User: The target is ribosome-binding factor A: MQGKRLERVNQLIKEEISMLLQRELKDPRLGFVTVTEVDVTTDLKHAKVYVSVLGSEEQWASSFQALQSARGFVSNWLRRHLDLRATPEIAFRPDRSMEHAAHIQSLLAELRGKPDGERAEP

The starting antibody Fv is: VH: QVQLVQSGAEVKKPGASVKVSCKGSGYNFTSSEIHWVRQAPGQRLEWIGEIIVRNGKARYNQKFKGRVTLTVDISASTAYMELSSLRSEDTAVYYCARLSFYGASLDIWGQGTLVTVSS VL: DVVMTQSPLSLPVTPGEPASISCRSSQSVLDSYGNNFLNWYLQKPGQSPQLLIYGASNRASGVPDRFSGSGSGTDFTLKISRVEAEDVGVYYCMQSLQYPITFGQGTKVEIK

Backbone model:
């Protein structure tokens, strides 16, 4: 029961923040971003929000500057829109799993003897 | 163009009810939060309440609790404010406004609806 | 309720001169992330209010850079560096951290 409740809270926060990033956050520093996972603590005091960015390291940096600037507004939005006992403190975290996977595929292709040249950075 | 368009002026007698509409266009109305604010002649702006369009959850200024009902019709992209048991003190211009993510500010306002309550 | 108090309530100005409006809240409107939920609006004659400043110091889209906001916590200021004729109207501060949302009394800016 507790794990099922926590998964529901994670999903609610993920859906709401994904909508905010897509439709409400108009910061020009924000690139093309995707919320990949939310991990809220059992006491609902803290939430890690994992975000992937499509683009260069400069776009990653600028996107996370936008996210960090927006944390208070995101928290206030969740307080208004979700029926939670408490509003968790939001921490945005990079999710580089897709870049890591692309880098591994590029290294495997090099071992097969074909240059890949244009693969994503590790 | 993002806009909120309100219904026209109303004249009511004390004890009656009024229902003001607020139609949103040019943006995703369903993801928005609509606030209602009134302004009596020569007075400051006064917050009436808010409604979250997506789920219909409303919150009211305690001053109006029991007399105001906020609703939405998502298919019509329209929010409604109904104020009952009208008094002469309720004579005001009634505004709807969209809540912005930024600063929890009211970034788009309807044109206002004058409600006059007179015997 | 958080009481918002503006000063002055009437502000006659000469075009080209600066103007300054104060807003004080009875409780802090600063959240734990360092954001002030303090917003400024201009209501021009015969019009709806329009957003000028959000978060104490950020200009809304389309607002000229002669408008600036400052302050934190309980004391806030709106400045117009060079007043223009189109700037006449009533200016309101608003807090949106605490329910109910509350507005200041308004400051009427008019040309001398």
């Amino acid at each position: 029961m507790q794990g099922k409740r926590l998964e529901r809270v994670n999903q609610l926060i993920k859906e709401e923040i994904s909508m905010l990033l897509q439709r409400e956050l108009k910061d020009p520093r924000l690139g093309f971003v995707t919320v990949t996972e939310v991990d809220v603590t059992t006491d609902l005091k803290h939430a890690k929000v994992y975000v992937s960015v499509l683009g260069s390291e400069e776009q990653w940096a600028s996107s996370f500057q936008a996210l960090q600037s927006a944390r208070g507004f995101v928290s206030n939005w969740l307080r208004r829109h979700l029926d939670l006992r408490a509003t968790p403190e939001i921490a945005f975290r990079p999710d580089r799993s897709m870049e890591h996977a692309a880098h591994i595929q590029s290294l495997l292709a090099e071992l097969r003897g074909k240059p890949d040249g244009e693969r994503a950075e590790p | 163009q993002v806009q909120l368009v309100q219904s026209g002026a109303e004249v009511k007698k004390p004890g009656a009810s009024v229902k003001v509409s607020c139609k949103g266009s040019g943006y995703n109305f369903t993801s928005s939060e609509i606030h209602w604010v009134r302004q009596a002649p020569g007075q400051r702006l006064e917050w009436i309440g808010e409604i979250i369009v997506r789920n219909g959850k409303a919150r009211y200024n305690q001053k109006f609790k029991g007399r105001v009902t906020l609703t939405v019709d998502i298919s019509a992209s329209t929010a409604y404010m109904e104020l009952s048991s009208l008094r002469s003190e309720d004579t005001a211009v009634y505004y709807c406004a969209r809540l912005s993510f930024y600063g929890a500010s009211l970034d788009i306002w309807g044109q206002g609806t004058l409600v006059t309550v007179s015997s | 309720d958080v009481v918002m108090t503006q000063s002055p309530l009437s502000l006659p100005v000469t075009p080209g001169e600066p103007a300054s409006i104060s807003c004080r809240s009875s409780q802090s409107v600063l959240d734990s992330y360092g954001n002030n939920f303090l917003n400024w609006y201009l209501q021009k004659p015969g019009q709806s209010p329009q957003l000028l400043i959000y978060g104490a110091s950020n200009r809304a889209s389309g607002v000229p850079d002669r408008f600036s906001g400052s302050g934190s916590g309980t004391d806030f200021t709106l400045k117009i560096s060079r007043v223009e004729a189109e700037d006449v109207g009533v200016y309101y501060c608003m807090q949106s951290l605490q329910y109910p949302i509350t507005f200041g009394q308004g400051t009427k800016v008019e040309i001398k």

Where do they meet?

Advisor: Mainly on the target's helices, around Glu16 to Glu24 and Ser69 to His81, where hydrophobic side chains lie among charged ones. All structures and binding changes here are computed predictions, not measurements. Antibody residues are marked HC (heavy chain) or LC (light chain), unmarked residues are the target's, and numbering is sequential along each chain. Each mutant is compared with the template, the best design so far.

User: What does LC Ile101→Asp do?

Advisor: It is computed to be neutral, so the template stays. This CDR-L3 isoleucine only grazes Arg80, whereas aspartate forms a salt bridge with it. However, Arg80 loses its salt bridge to HC Glu33 and its hydrogen bond to LC Tyr99, suggesting an even trade of partners.

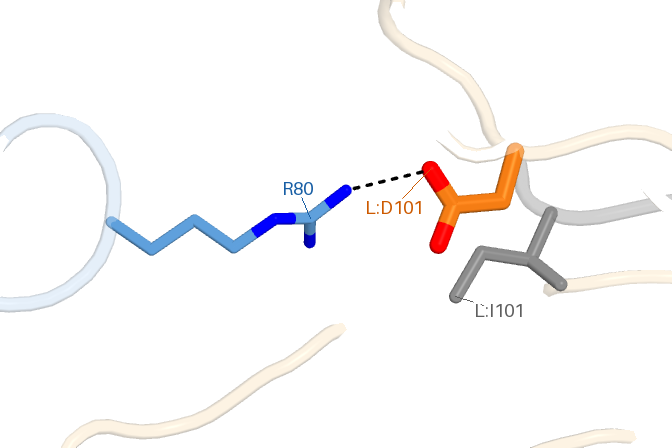
LC Ile101→Asp beside Arg80, with the old side chain gray, the new one orange and the target blue. These views use one predicted model apiece and draw its polar contacts as dashes; the text goes by what most predictions agree on, which may be fewer bonds.

User: And HC Gly103→Met?

Advisor: That mutant is far less likely to bind, by the model. The CDR-H3 glycine brushes Phe73 and may leave no room for a side chain. That is an inference, since the mutant cannot be placed reliably on the target.

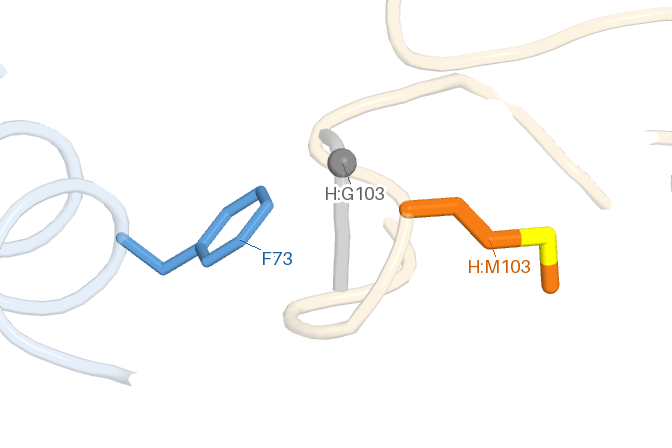
HC Gly103→Met beside target Phe73.

User: How does HC Arg54→Tyr fare?

Advisor: It is computed to be unfavorable. The CDR-H2 arginine makes a salt bridge with Glu16, which uncharged tyrosine cannot replace. Losing that pairing is a plausible cause, though the mutant's position is uncertain.

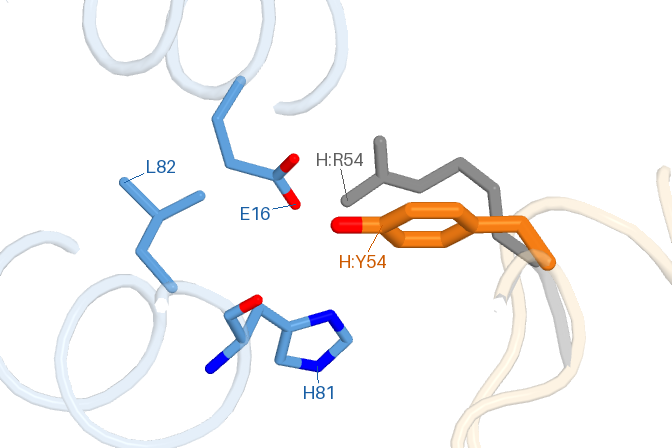
HC Arg54→Tyr laid onto the template's pose, with target Glu16, His81 and Leu82.

User: What about HC Tyr102→Pro?

Advisor: By the model, binding becomes less likely. This CDR-H3 tyrosine rests against Leu25, Lys26 and Phe73 and hydrogen-bonds to the Lys26 backbone. No dependable pose emerges with proline, which may distort the loop by restricting its backbone.

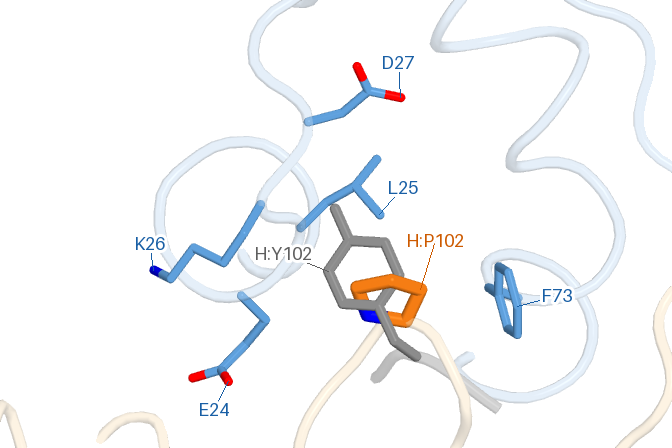
HC Tyr102→Pro with target Glu24 to Asp27 and Phe73.

User: And LC Phe37→Glu?

Advisor: This substitution is computed to be strongly unfavorable. The CDR-L1 phenylalanine lies against Phe73 and Asn76. Glutamate's contacts are unresolved, but it probably removes aromatic packing and puts a charge beside a nonpolar ring.

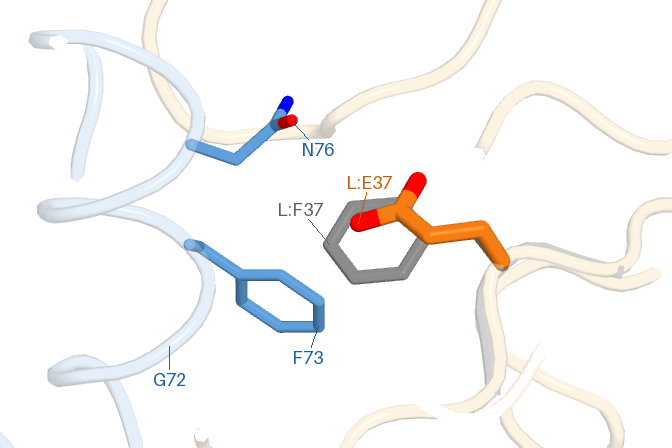
LC Phe37→Glu laid onto the template's pose, with target Gly72, Phe73 and Asn76.

User: What happens with HC Asn28→Thr?

Advisor: The mutant is about as likely to bind, by the model. Threonine in CDR-H1 settles against Arg23, which asparagine hardly reaches, but that contact apparently adds little. The starting design remains the template.

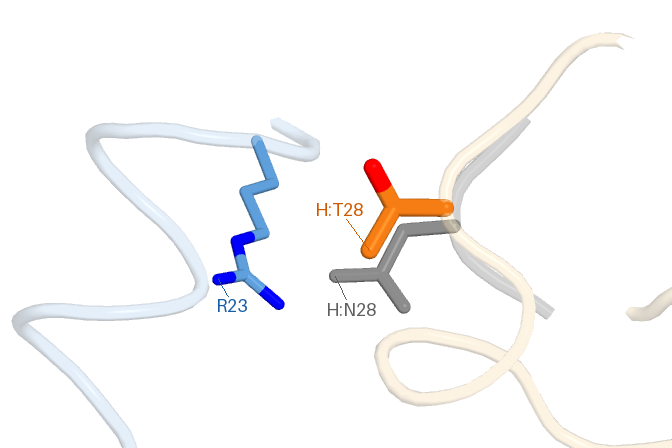
HC Asn28→Thr beside target Arg23.

User: How about HC Tyr102→Leu?

Advisor: It is computed to be favorable, and this mutant becomes the template. Leucine only skims Leu25 and Phe73, giving up the hydrogen bond to Lys26, and HC Phe101 loses contact with Ala70. Meanwhile, LC Asn35 gains hydrogen bonds to the Ser69 and Gly72 backbones, and HC Leu99 meets Trp77. A smaller side chain without proline's constraint may let the surrounding loops seat better.

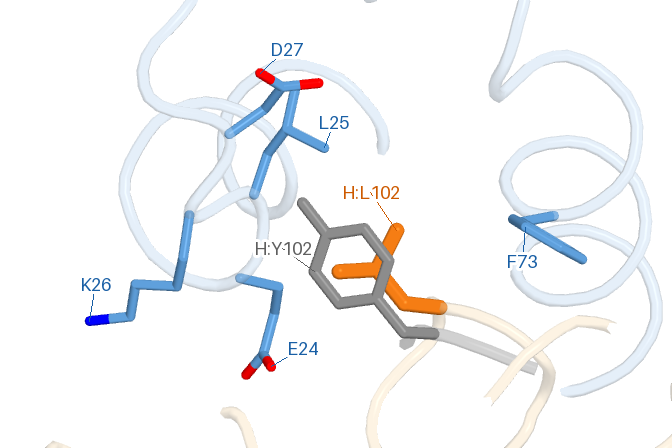
HC Tyr102→Leu with target Glu24 to Asp27 and Phe73.

User: What does HC Gly103→Glu do?

Advisor: Binding is much less likely, by the model. Glycine lies just within reach of Phe73, and glutamate, like methionine, yields no trustworthy pose. Their different chemistries suggest a shared problem of space or backbone shape.

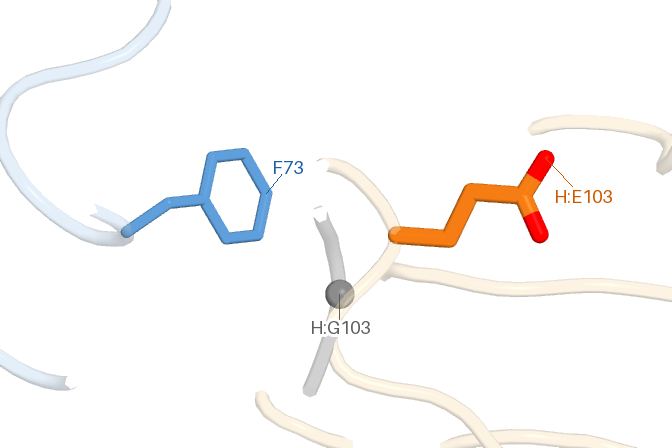
HC Gly103→Glu beside target Phe73.

User: And HC Leu99→Trp?

Advisor: That is computed to be highly unfavorable. In the template, this CDR-H3 leucine fits against Trp77 and Arg80. The larger indole may crowd them, although the mutant's placement is too uncertain to show it.

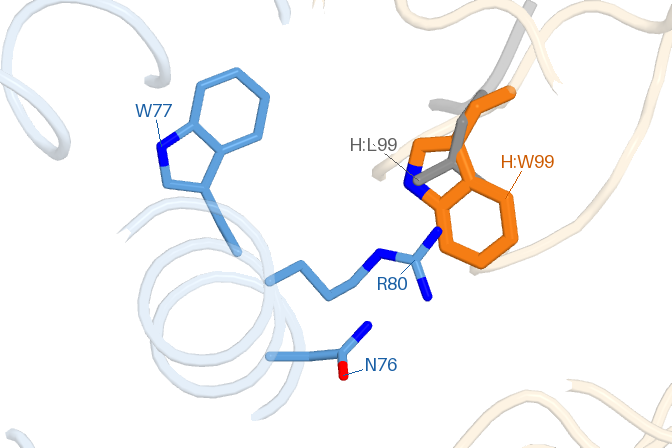
HC Leu99→Trp with target Asn76, Trp77 and Arg80.

User: How does HC Glu33→Gln compare?

Advisor: It is computed to be roughly neutral and is not kept. The CDR-H1 glutamate has a salt bridge to Arg80 and a hydrogen bond to His81. Glutamine instead hydrogen-bonds to the Arg80 backbone and leans on His81. Elsewhere, HC Lys57 gains contact with Asp83, while LC Asn35 loses its bond to Ser69. The gains seem to offset the losses.

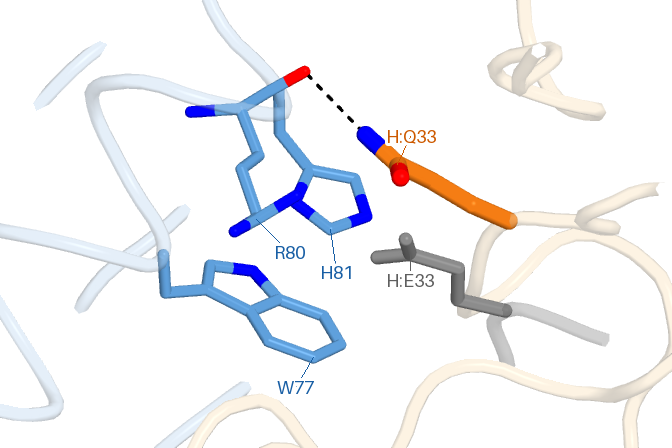
HC Glu33→Gln with target Trp77, Arg80 and His81.

User: What about HC Ser100→His?

Advisor: This mutant is more likely to bind, by the model, and takes over as the template. The CDR-H3 serine has no consistent target contact, whereas histidine reaches Glu24 and Lys26. HC Arg98 also gains a salt bridge with Glu24, though HC Phe101 loses its contact there. The longer polar side chain probably helps engage this charged edge.

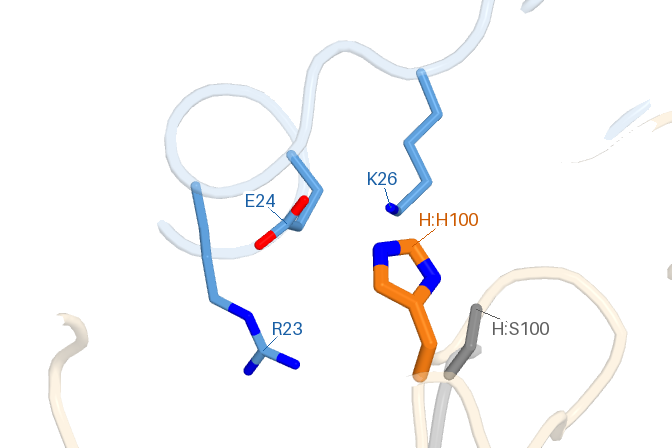
HC Ser100→His with target Arg23, Glu24 and Lys26.

User: And HC Asn55→Lys?

Advisor: By the model, the likelihood of binding hardly changes, so the template stands. The CDR-H2 asparagine makes no lasting contact, while lysine forms a salt bridge with Asp83 and a hydrogen bond to the His81 backbone. These contacts do not explain the lack of benefit.

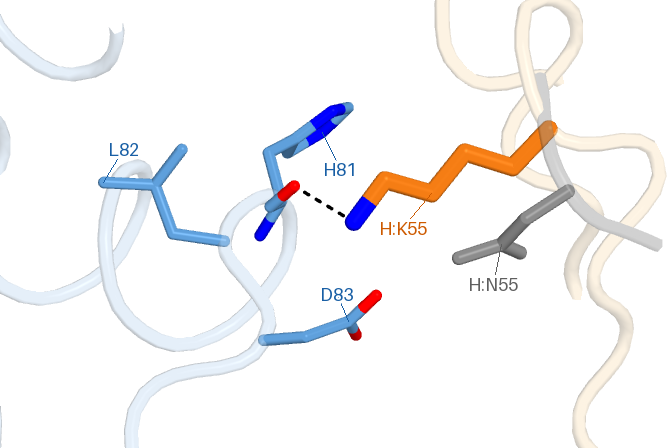
HC Asn55→Lys with target His81, Leu82 and Asp83.

User: What happens with HC Leu99→Gly?

Advisor: The substitution is computed to be favorable and is carried forward. Leucine's packing against Trp77 and Arg80 gives way to faint contact with Arg23 and Trp77. HC Arg98 loses its salt bridge to Glu24, and HC His100 leaves Lys26, but HC Glu33 now nestles against Trp77 and His81. Given tryptophan's result here, less bulk may allow a better fit against the helix.

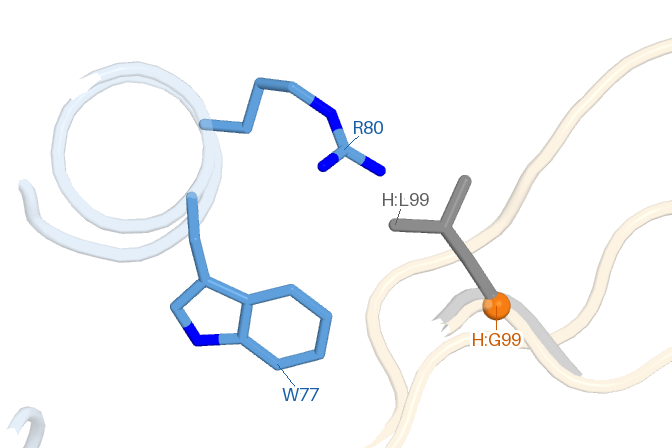
HC Leu99→Gly with target Trp77 and Arg80.

User: How does LC Gly55→Tyr fare?

Advisor: The mutant is far less likely to bind, by the model, and is set aside. This CDR-L2 glycine lightly touches Phe73. Tyrosine gives no reliable pose, perhaps because its ring cannot fit there.

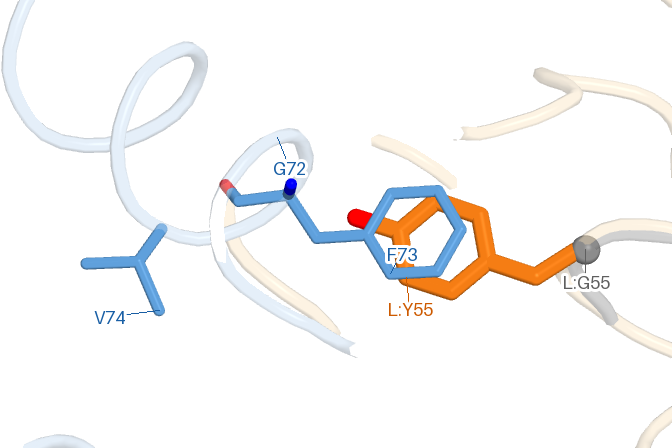
LC Gly55→Tyr laid onto the template's pose, with target Gly72, Phe73 and Val74.

User: Which design ranks highest overall?

Advisor: The one combining HC Tyr102→Leu, HC Ser100→His and HC Leu99→Gly, which by the model is far more likely to bind than the start. Its sequence is: VH: QVQLVQSGAEVKKPGASVKVSCKGSGYNFTSSEIHWVRQAPGQRLEWIGEIIVRNGKARYNQKFKGRVTLTVDISASTAYMELSSLRSEDTAVYYCARGHFLGASLDIWGQGTLVTVSS VL: DVVMTQSPLSLPVTPGEPASISCRSSQSVLDSYGNNFLNWYLQKPGQSPQLLIYGASNRASGVPDRFSGSGSGTDFTLKISRVEAEDVGVYYCMQSLQYPITFGQGTKVEIK

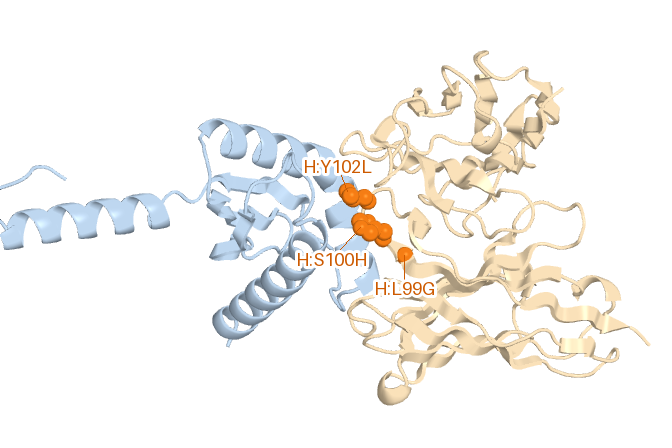
The final complex, with the target pale blue, the antibody pale orange and side chains that differ from the start as orange spheres.

User: What does this target want from a binder?

Advisor: The predictions favor an aromatic center with polar partners around it. HC Phe101 sits against Leu20, Phe73, Val74 and Trp77, LC Phe37 against Phe73 and Asn76, and LC Tyr33 against Arg71, Gly72, Ser75 and Glu89. Around them, HC Arg54 pairs with Glu16, HC Glu33 and HC Glu50 pair with Arg80, HC His100 hydrogen-bonds to Glu24, and LC Asn35 hydrogen-bonds to the helix backbone. Glutamine serves about equally well at HC 33. The roles of HC Phe101, HC Glu50, LC Tyr33 and LC Asn35 rest on modelled contacts alone, since none is substituted.

The predictions also favor room near the center: glycine at HC 99, HC 103 and LC 55, and leucine over tyrosine at HC 102. They disfavor bulk at those glycine positions, proline at HC 102, glutamate at LC 37 and tyrosine in place of the positive charge at HC 54. New salt bridges from LC 101 or HC 55 bring no computed advantage, so each contact is best judged alongside what changes around it.